Client: What surface does this binder cover on the polymerase beta nucleotidyltransferase domain-containing protein from Caldisericota?

The target is: MYKIVKDKIQRQKEYIEKAKVYIINLSKRIDIIEAFVIGSVSRGDFNDASDIDVVIIAKKLPKHPIERMKLLYENIPPLIEPKAYTEEEFQRLLKKQNPIAEETVKIGIKIYPTF

The starting 70-residue minibinder is: MSEEEEREEKLYELKETEKKIRSLSDSVREAIDDEDEDPMSPEWLREIKEEFEKLYDEFMEELKELLEEQ

Backbone model:
């Protein structure tokens, strides 16, 4: 029981590190303000097949979702599922009680900035 | 590469295409919710339609490849 819990915490840390690698590479192409891991990884109820849900808040992003998706999925590591917003977009989502935005604020694990 | 490894790679590709479809669908839902602030233009709608068609074709081809390996 105790050993299983320690192994899960270590796997969570490994998934967080994968998300950090993605964000570091992405930050070379866009101005990231903050990034978070959310979803099953942040809650600790993930399995080996789970996606790593990453929310990115950036200064500027392509307005068109197709161009934004192309940007986010360029050289994307396995399992990463990214969503990106500008500060203005994220604030509007919060005001409308969007589930992704609320989850980010409530349980998001901040992975950027790293210093 | 073994037949099992080839199938796993194809299932991975299918999952990745499904994620792109879902991501684009989420973006459309968010745009609908934001219509009063940032209305979807005819050009925007046309480009979204074309991208869904492209992703759907990719998804169907990936399914076809899995069916052919039976």
């Amino acid at each position: 029981m105790y050993k299983i819990v320690k192994d899960k915490i270590q796997r969570q840390k490994e998934y967080i590190e994968k998300a950090k690698v993605y964000i570091i590479n992405l930050s070379k192409r866009i101005d990231i303000i903050e990034a978070f891991v959310i979803g099953s990884v942040s809650r600790g109820d993930f399995n080996d097949a789970s996606d790593i849900d990453v929310v990115i808040i950036a200064k500027k992003l392509p307005k068109h979702p197709i161009e934004r998706m192309k940007l986010l999925y360029e050289n994307i590591p396995p399992l990463i599922e990214p969503k990106a917003y500008t500060e203005e977009e994220f604030q509007r989502l919060l005001k409308k009680q969007n589930p992704i935005a609320e989850e980010t604020v409530k349980i998001g694990i901040k992975i950027y900035p790293t210093f | 590469m073994s037949e099992e490894e080839e199938r796993e790679e194809k299932l991975y590709e299918l999952k990745e295409t499904e994620k792109k479809i879902r991501s684009l669908s989420d973006s459309v839902r968010e745009a609908i919710d934001d219509e009063d602030e940032d209305p979807m233009s005819p050009e925007w709608l046309r480009e979204i339609k074309e991208e869904f068609e492209k992703l759907y074709d990719e998804f169907m081809e990936e399914l076809k490849e899995l069916l052919e390996e039976q």

Consultant: The modelled site is mostly helices and loops with a little strand, mixing hydrophobic and charged side chains. Every structure and binding verdict here is computed, not measured.

Client: Is binding better after K to W at position 20, or not?

Consultant: No, it's predicted to be worse. A bulky aromatic replaces a flexible cation in the binder's first helix, but neither design has a reliable pose to explain the loss. The start remains the running best.

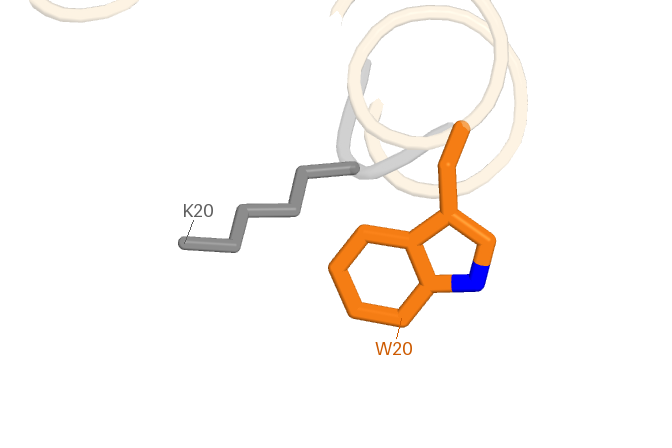
K to W at position 20, with the old binder overlaid on the new pose; close-ups show old side chains gray, new ones orange and target residues blue, though none is near enough here. Here and below, any dashes link polar atoms that lie close in one sampled model; the text counts only contacts that most of the models share.

Client: Describe the change in affinity from D to E at position 26, D to Q at position 33 and I to R at position 48.

Consultant: Predicted affinity falls. The replacements span both binder helices, and with the placement still uncertain, none can be singled out.

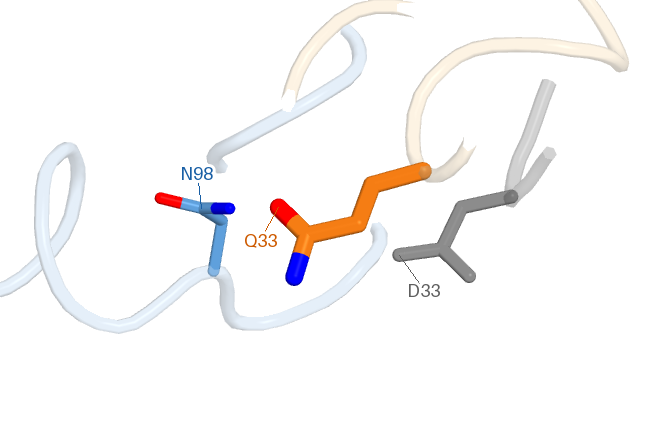
D to Q at position 33, with target N98.

Client: Would L to E at position 55 make the binder better?

Consultant: Probably not; it looks worse. A charge in place of leucine may disrupt hydrophobic packing along the second helix, though there are no dependable contacts to check.

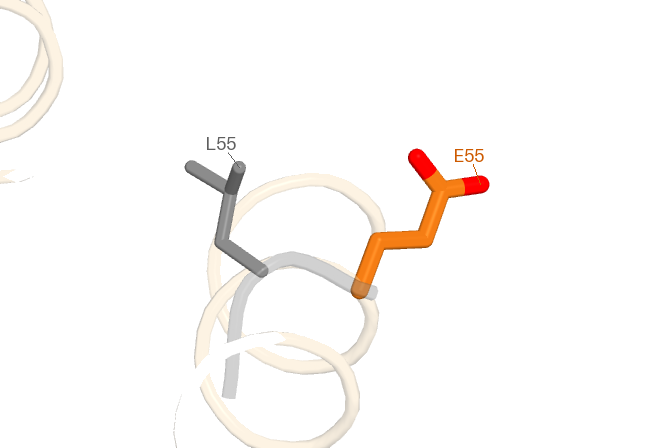
L to E at position 55, with the old binder overlaid on the new pose and no target residue in range.

Client: Explain what E to L at position 47 does to binding.

Consultant: It leaves predicted binding about unchanged. Removing this second-helix charge doesn't settle the pose, so the start stays.

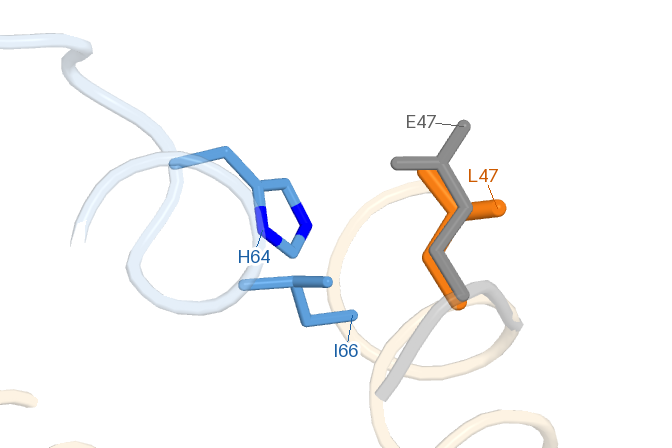
E to L at position 47, with target H64 and I66.

Client: Evaluate the effect of E to P at position 35 on affinity.

Consultant: Predicted affinity increases greatly. The binder now takes a well-defined position, with P35, in the loop between its helices, resting against target R92. Proline restricts the backbone, so it may hold the loop in a shape that suits the site. This mutant becomes the running best.

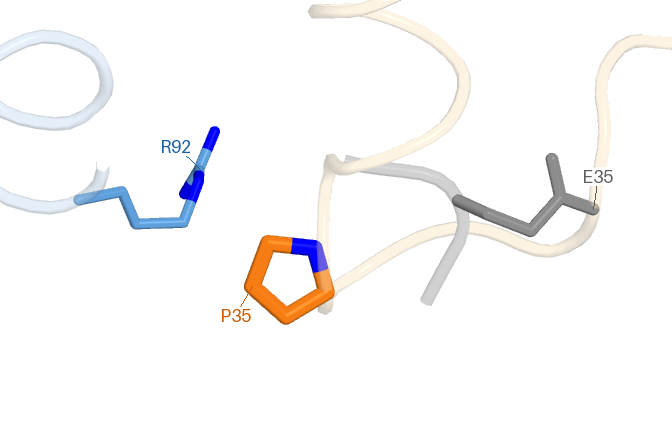
E to P at position 35, with target R92 and the old binder overlaid on the new pose.

Client: Is binding better after S to N at position 27, V to T at position 28 and W to M at position 44?

Consultant: Better, yes, in the prediction. On the first helix, N27 keeps serine's contacts with target P65 and R68, and its longer amide adds a hydrogen bond to the P65 backbone. Binder T28 meets P65 as valine does. On the second helix, M44 touches only target H64, whereas tryptophan also reaches K63 and P65. The hydrogen bond may help, but no replacement is isolated. All three carry forward.

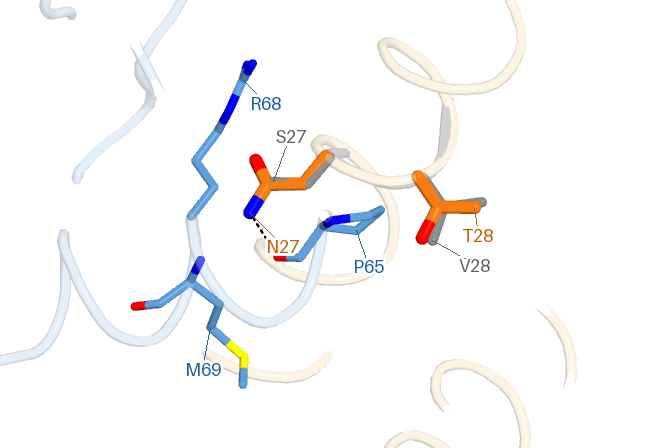
S to N at position 27 and V to T at position 28, with target P65, R68 and M69.

Client: How does affinity change with Y to F at position 12, K to Q at position 15 and D to H at position 26?

Consultant: Predicted affinity falls. All lie in the first helix. F12 leans on target P78, and H26, unlike aspartate, reaches target K83 and Y85, hydrogen bonding to the latter. Q15 loses lysine's salt bridge to target D51 and its hydrogen bond to the target's A49 backbone. Salt bridges shift elsewhere too, so the cause is unclear.

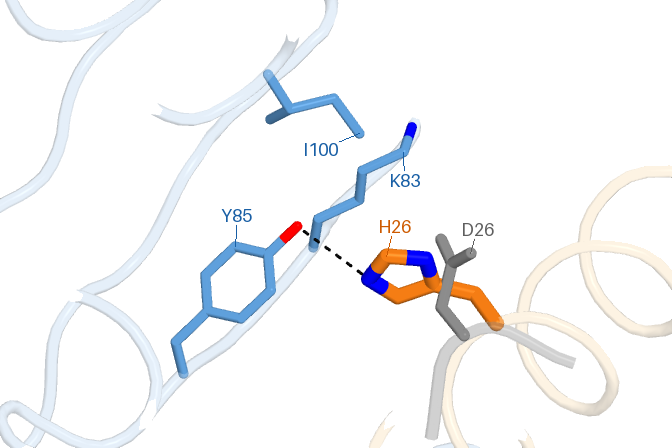
D to H at position 26, with target K83, Y85 and I100.

Client: Would Y to F at position 12, D to H at position 26 and M to A at position 60 improve the binder?

Consultant: Probably not; it looks worse. Binder F12 and H26 again meet target P78 and Y85, respectively, while binder K19 and E30 lose packing against target D51 and E89. Position 60, in the second helix, makes no lasting target contact with either side chain.

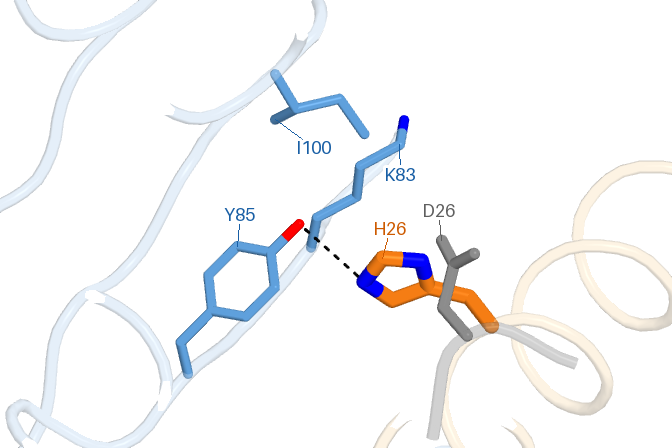
D to H at position 26 in this mutant, with target K83, Y85 and I100.

Client: What does D to H at position 26 do alone?

Consultant: It impairs predicted binding. Histidine gains packing and a hydrogen bond with target Y85, while binder E30 stops packing against target E89. Those contacts don't clearly explain the loss, but this replacement may account for the previous two results. A new hydrogen bond needn't improve a design.

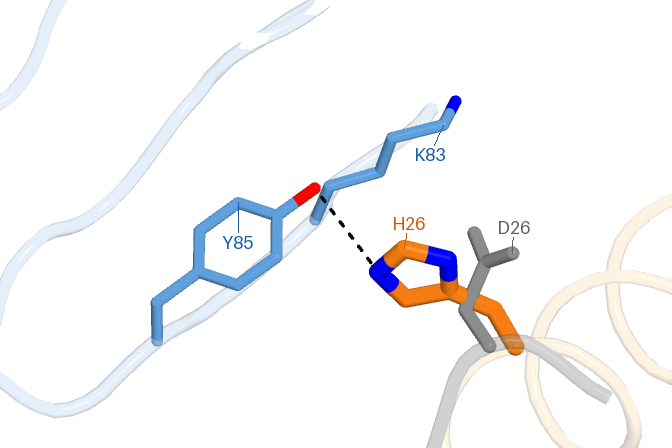
D to H at position 26, with target K83 and Y85.

Client: Evaluate Y to F at position 12 by itself.

Consultant: There's no discernible effect on predicted affinity. Tyrosine grazes target P78 and L79, while phenylalanine settles against P78. The hydroxyl seems to matter little, and the running best keeps Y12.

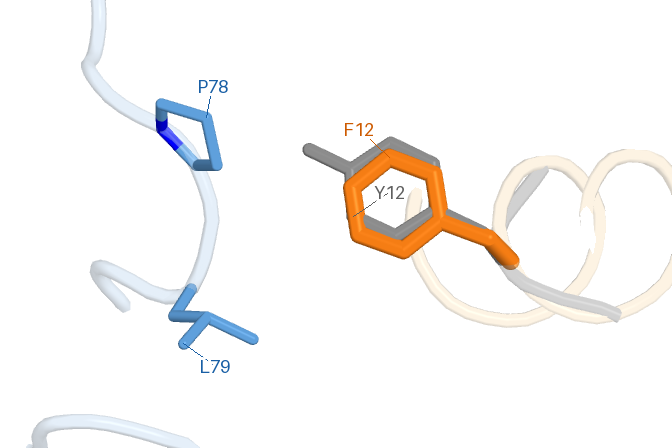
Y to F at position 12, with target P78 and L79.

Client: Is binding better after M to H at position 44, or not?

Consultant: No, it's computed to be worse. Both side chains touch target H64, and binder K19 loses packing against target D51. Flexible, nonpolar methionine may fit here better than a polar ring, though the local contacts don't show why.

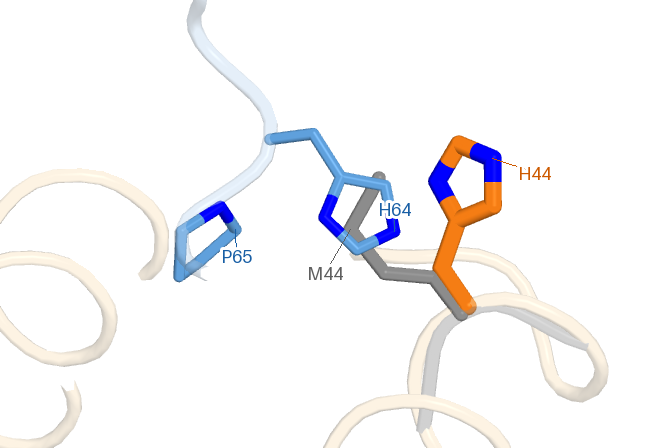
M to H at position 44, with target H64 and P65.

Client: Describe the change from Y to F at position 12, D to L at position 34 and L to A at position 55.

Consultant: Predicted affinity falls sharply, and the pose becomes unreliable. In the running best, loop residue D34 forms a salt bridge with target K63, and L55 lies against target M69. Leucine cannot make that bridge, and alanine offers little packing. Since glutamate at 55 also does worse, losing L55 is a plausible contributor, but it isn't isolated here.

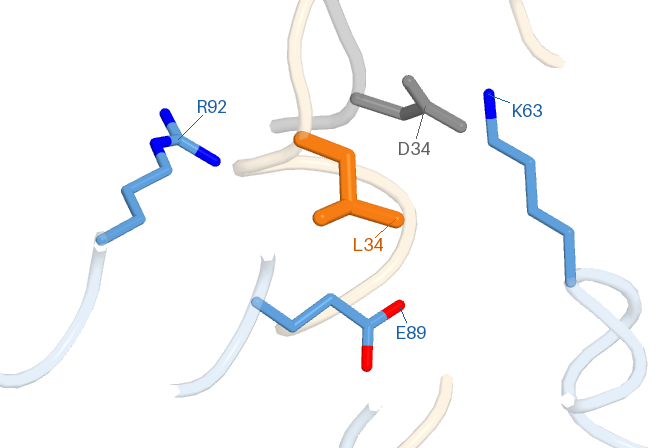
D to L at position 34, with target K63, E89 and R92.

Client: Would D to E at position 33 make the binder better?

Consultant: Probably not; it looks about unchanged. Either acid, at the end of the first helix, pairs with target K96, suggesting that length matters little. The binder keeps D33.

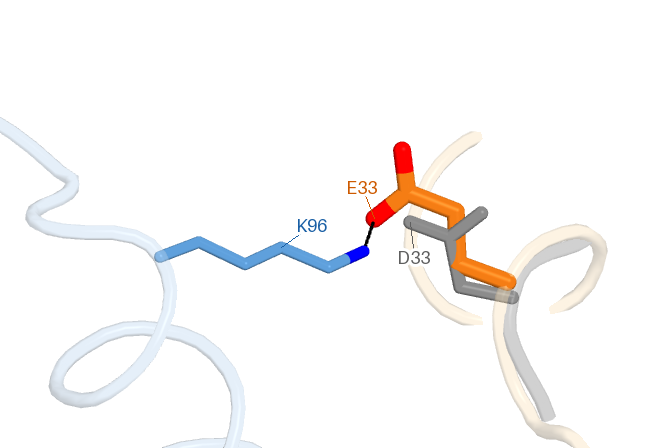
D to E at position 33, with target K96.

Client: Explain what D to G at position 34 does to binding.

Consultant: It leaves modelled binding much the same. Glycine gives up the bridge to target K63 and only brushes target R92. That bridge therefore seems dispensable, although the running best retains D34.

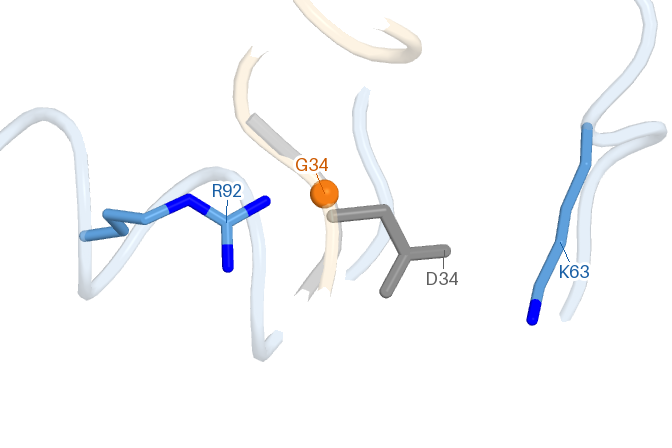
D to G at position 34, with target K63 and R92.

Client: Evaluate K to Q at position 15, K to G at position 19 and D to G at position 38.

Consultant: Predicted affinity increases. Binder Q15 hydrogen bonds to target D51, replacing lysine's links to D51 and A49. In the same helix, G19 sheds lysine's contacts with target D51, I80 and E81, but keeps its backbone hydrogen bond to target Y73. Loop position 38 has no stable target contact either way.

Meanwhile, binder E16 leaves the like-charged target D51 and lies against Y73 and I76, and binder Y12 settles onto target L79. Removing long side chains may let the helix seat more snugly, though the credit can't be divided. This mutant becomes the running best.

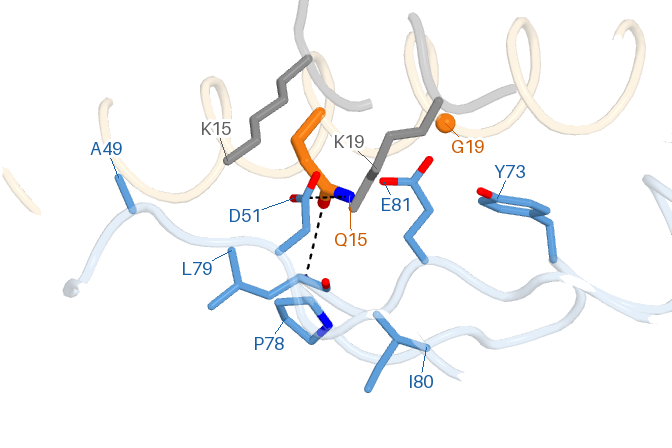
K to G at position 19 and K to Q at position 15, with target residues including A49, D51, Y73, I80 and E81.

Client: Is binding better after K to Q at position 20, D to H at position 26 and F to Y at position 59?

Consultant: No, it's expected to be worse. Binder Q20 keeps lysine's contacts with target M69 and Y73, and position 59, in the second helix, holds no target contact before or after. Binder H26 again reaches target K83 and Y85. Its result alone makes it the likeliest cause, but the contacts offer no clear explanation.

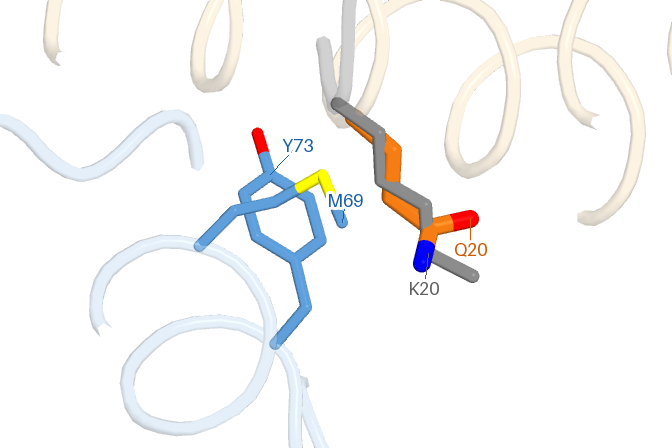
K to Q at position 20, with target M69 and Y73.

Client: Which design comes out best overall?

Consultant: The one carrying Q15, G19, N27, T28, P35, G38 and M44, which is predicted to bind far better than the start.

Its sequence is: MSEEEEREEKLYELQETEGKIRSLSDNTREAIDDPDEGPMSPEMLREIKEEFEKLYDEFMEELKELLEEQ

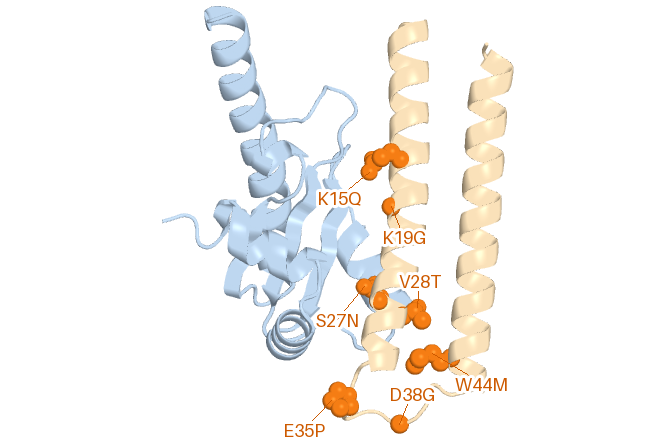
The whole final complex, with the target pale blue, the binder pale orange and side chains that differ from the start as orange spheres.

Client: What does this target want from a binder?

Consultant: The predictions favor two helices covering the target's hydrophobic P65, I66, M69 and Y73. Binder K20, S23, L24, T28 and A31 pack there from the first helix, and I48, E51 and L55 from the second, with an amide at 27 bonding to the target backbone. Proline at loop position 35 gives the clearest single gain.

Around that center, they favor glutamine at 15 and glycine at 19, seen together with glycine at 38, and an aromatic ring at 12 near target P78. Complementary charges line the rim: binder R22 with target E81, binder E37 with target K63, and either acid at 33 with target K96. They disfavor histidine at binder positions 26 and 44 and, on evidence from uncertain poses, tryptophan at 20 and glutamate at 55.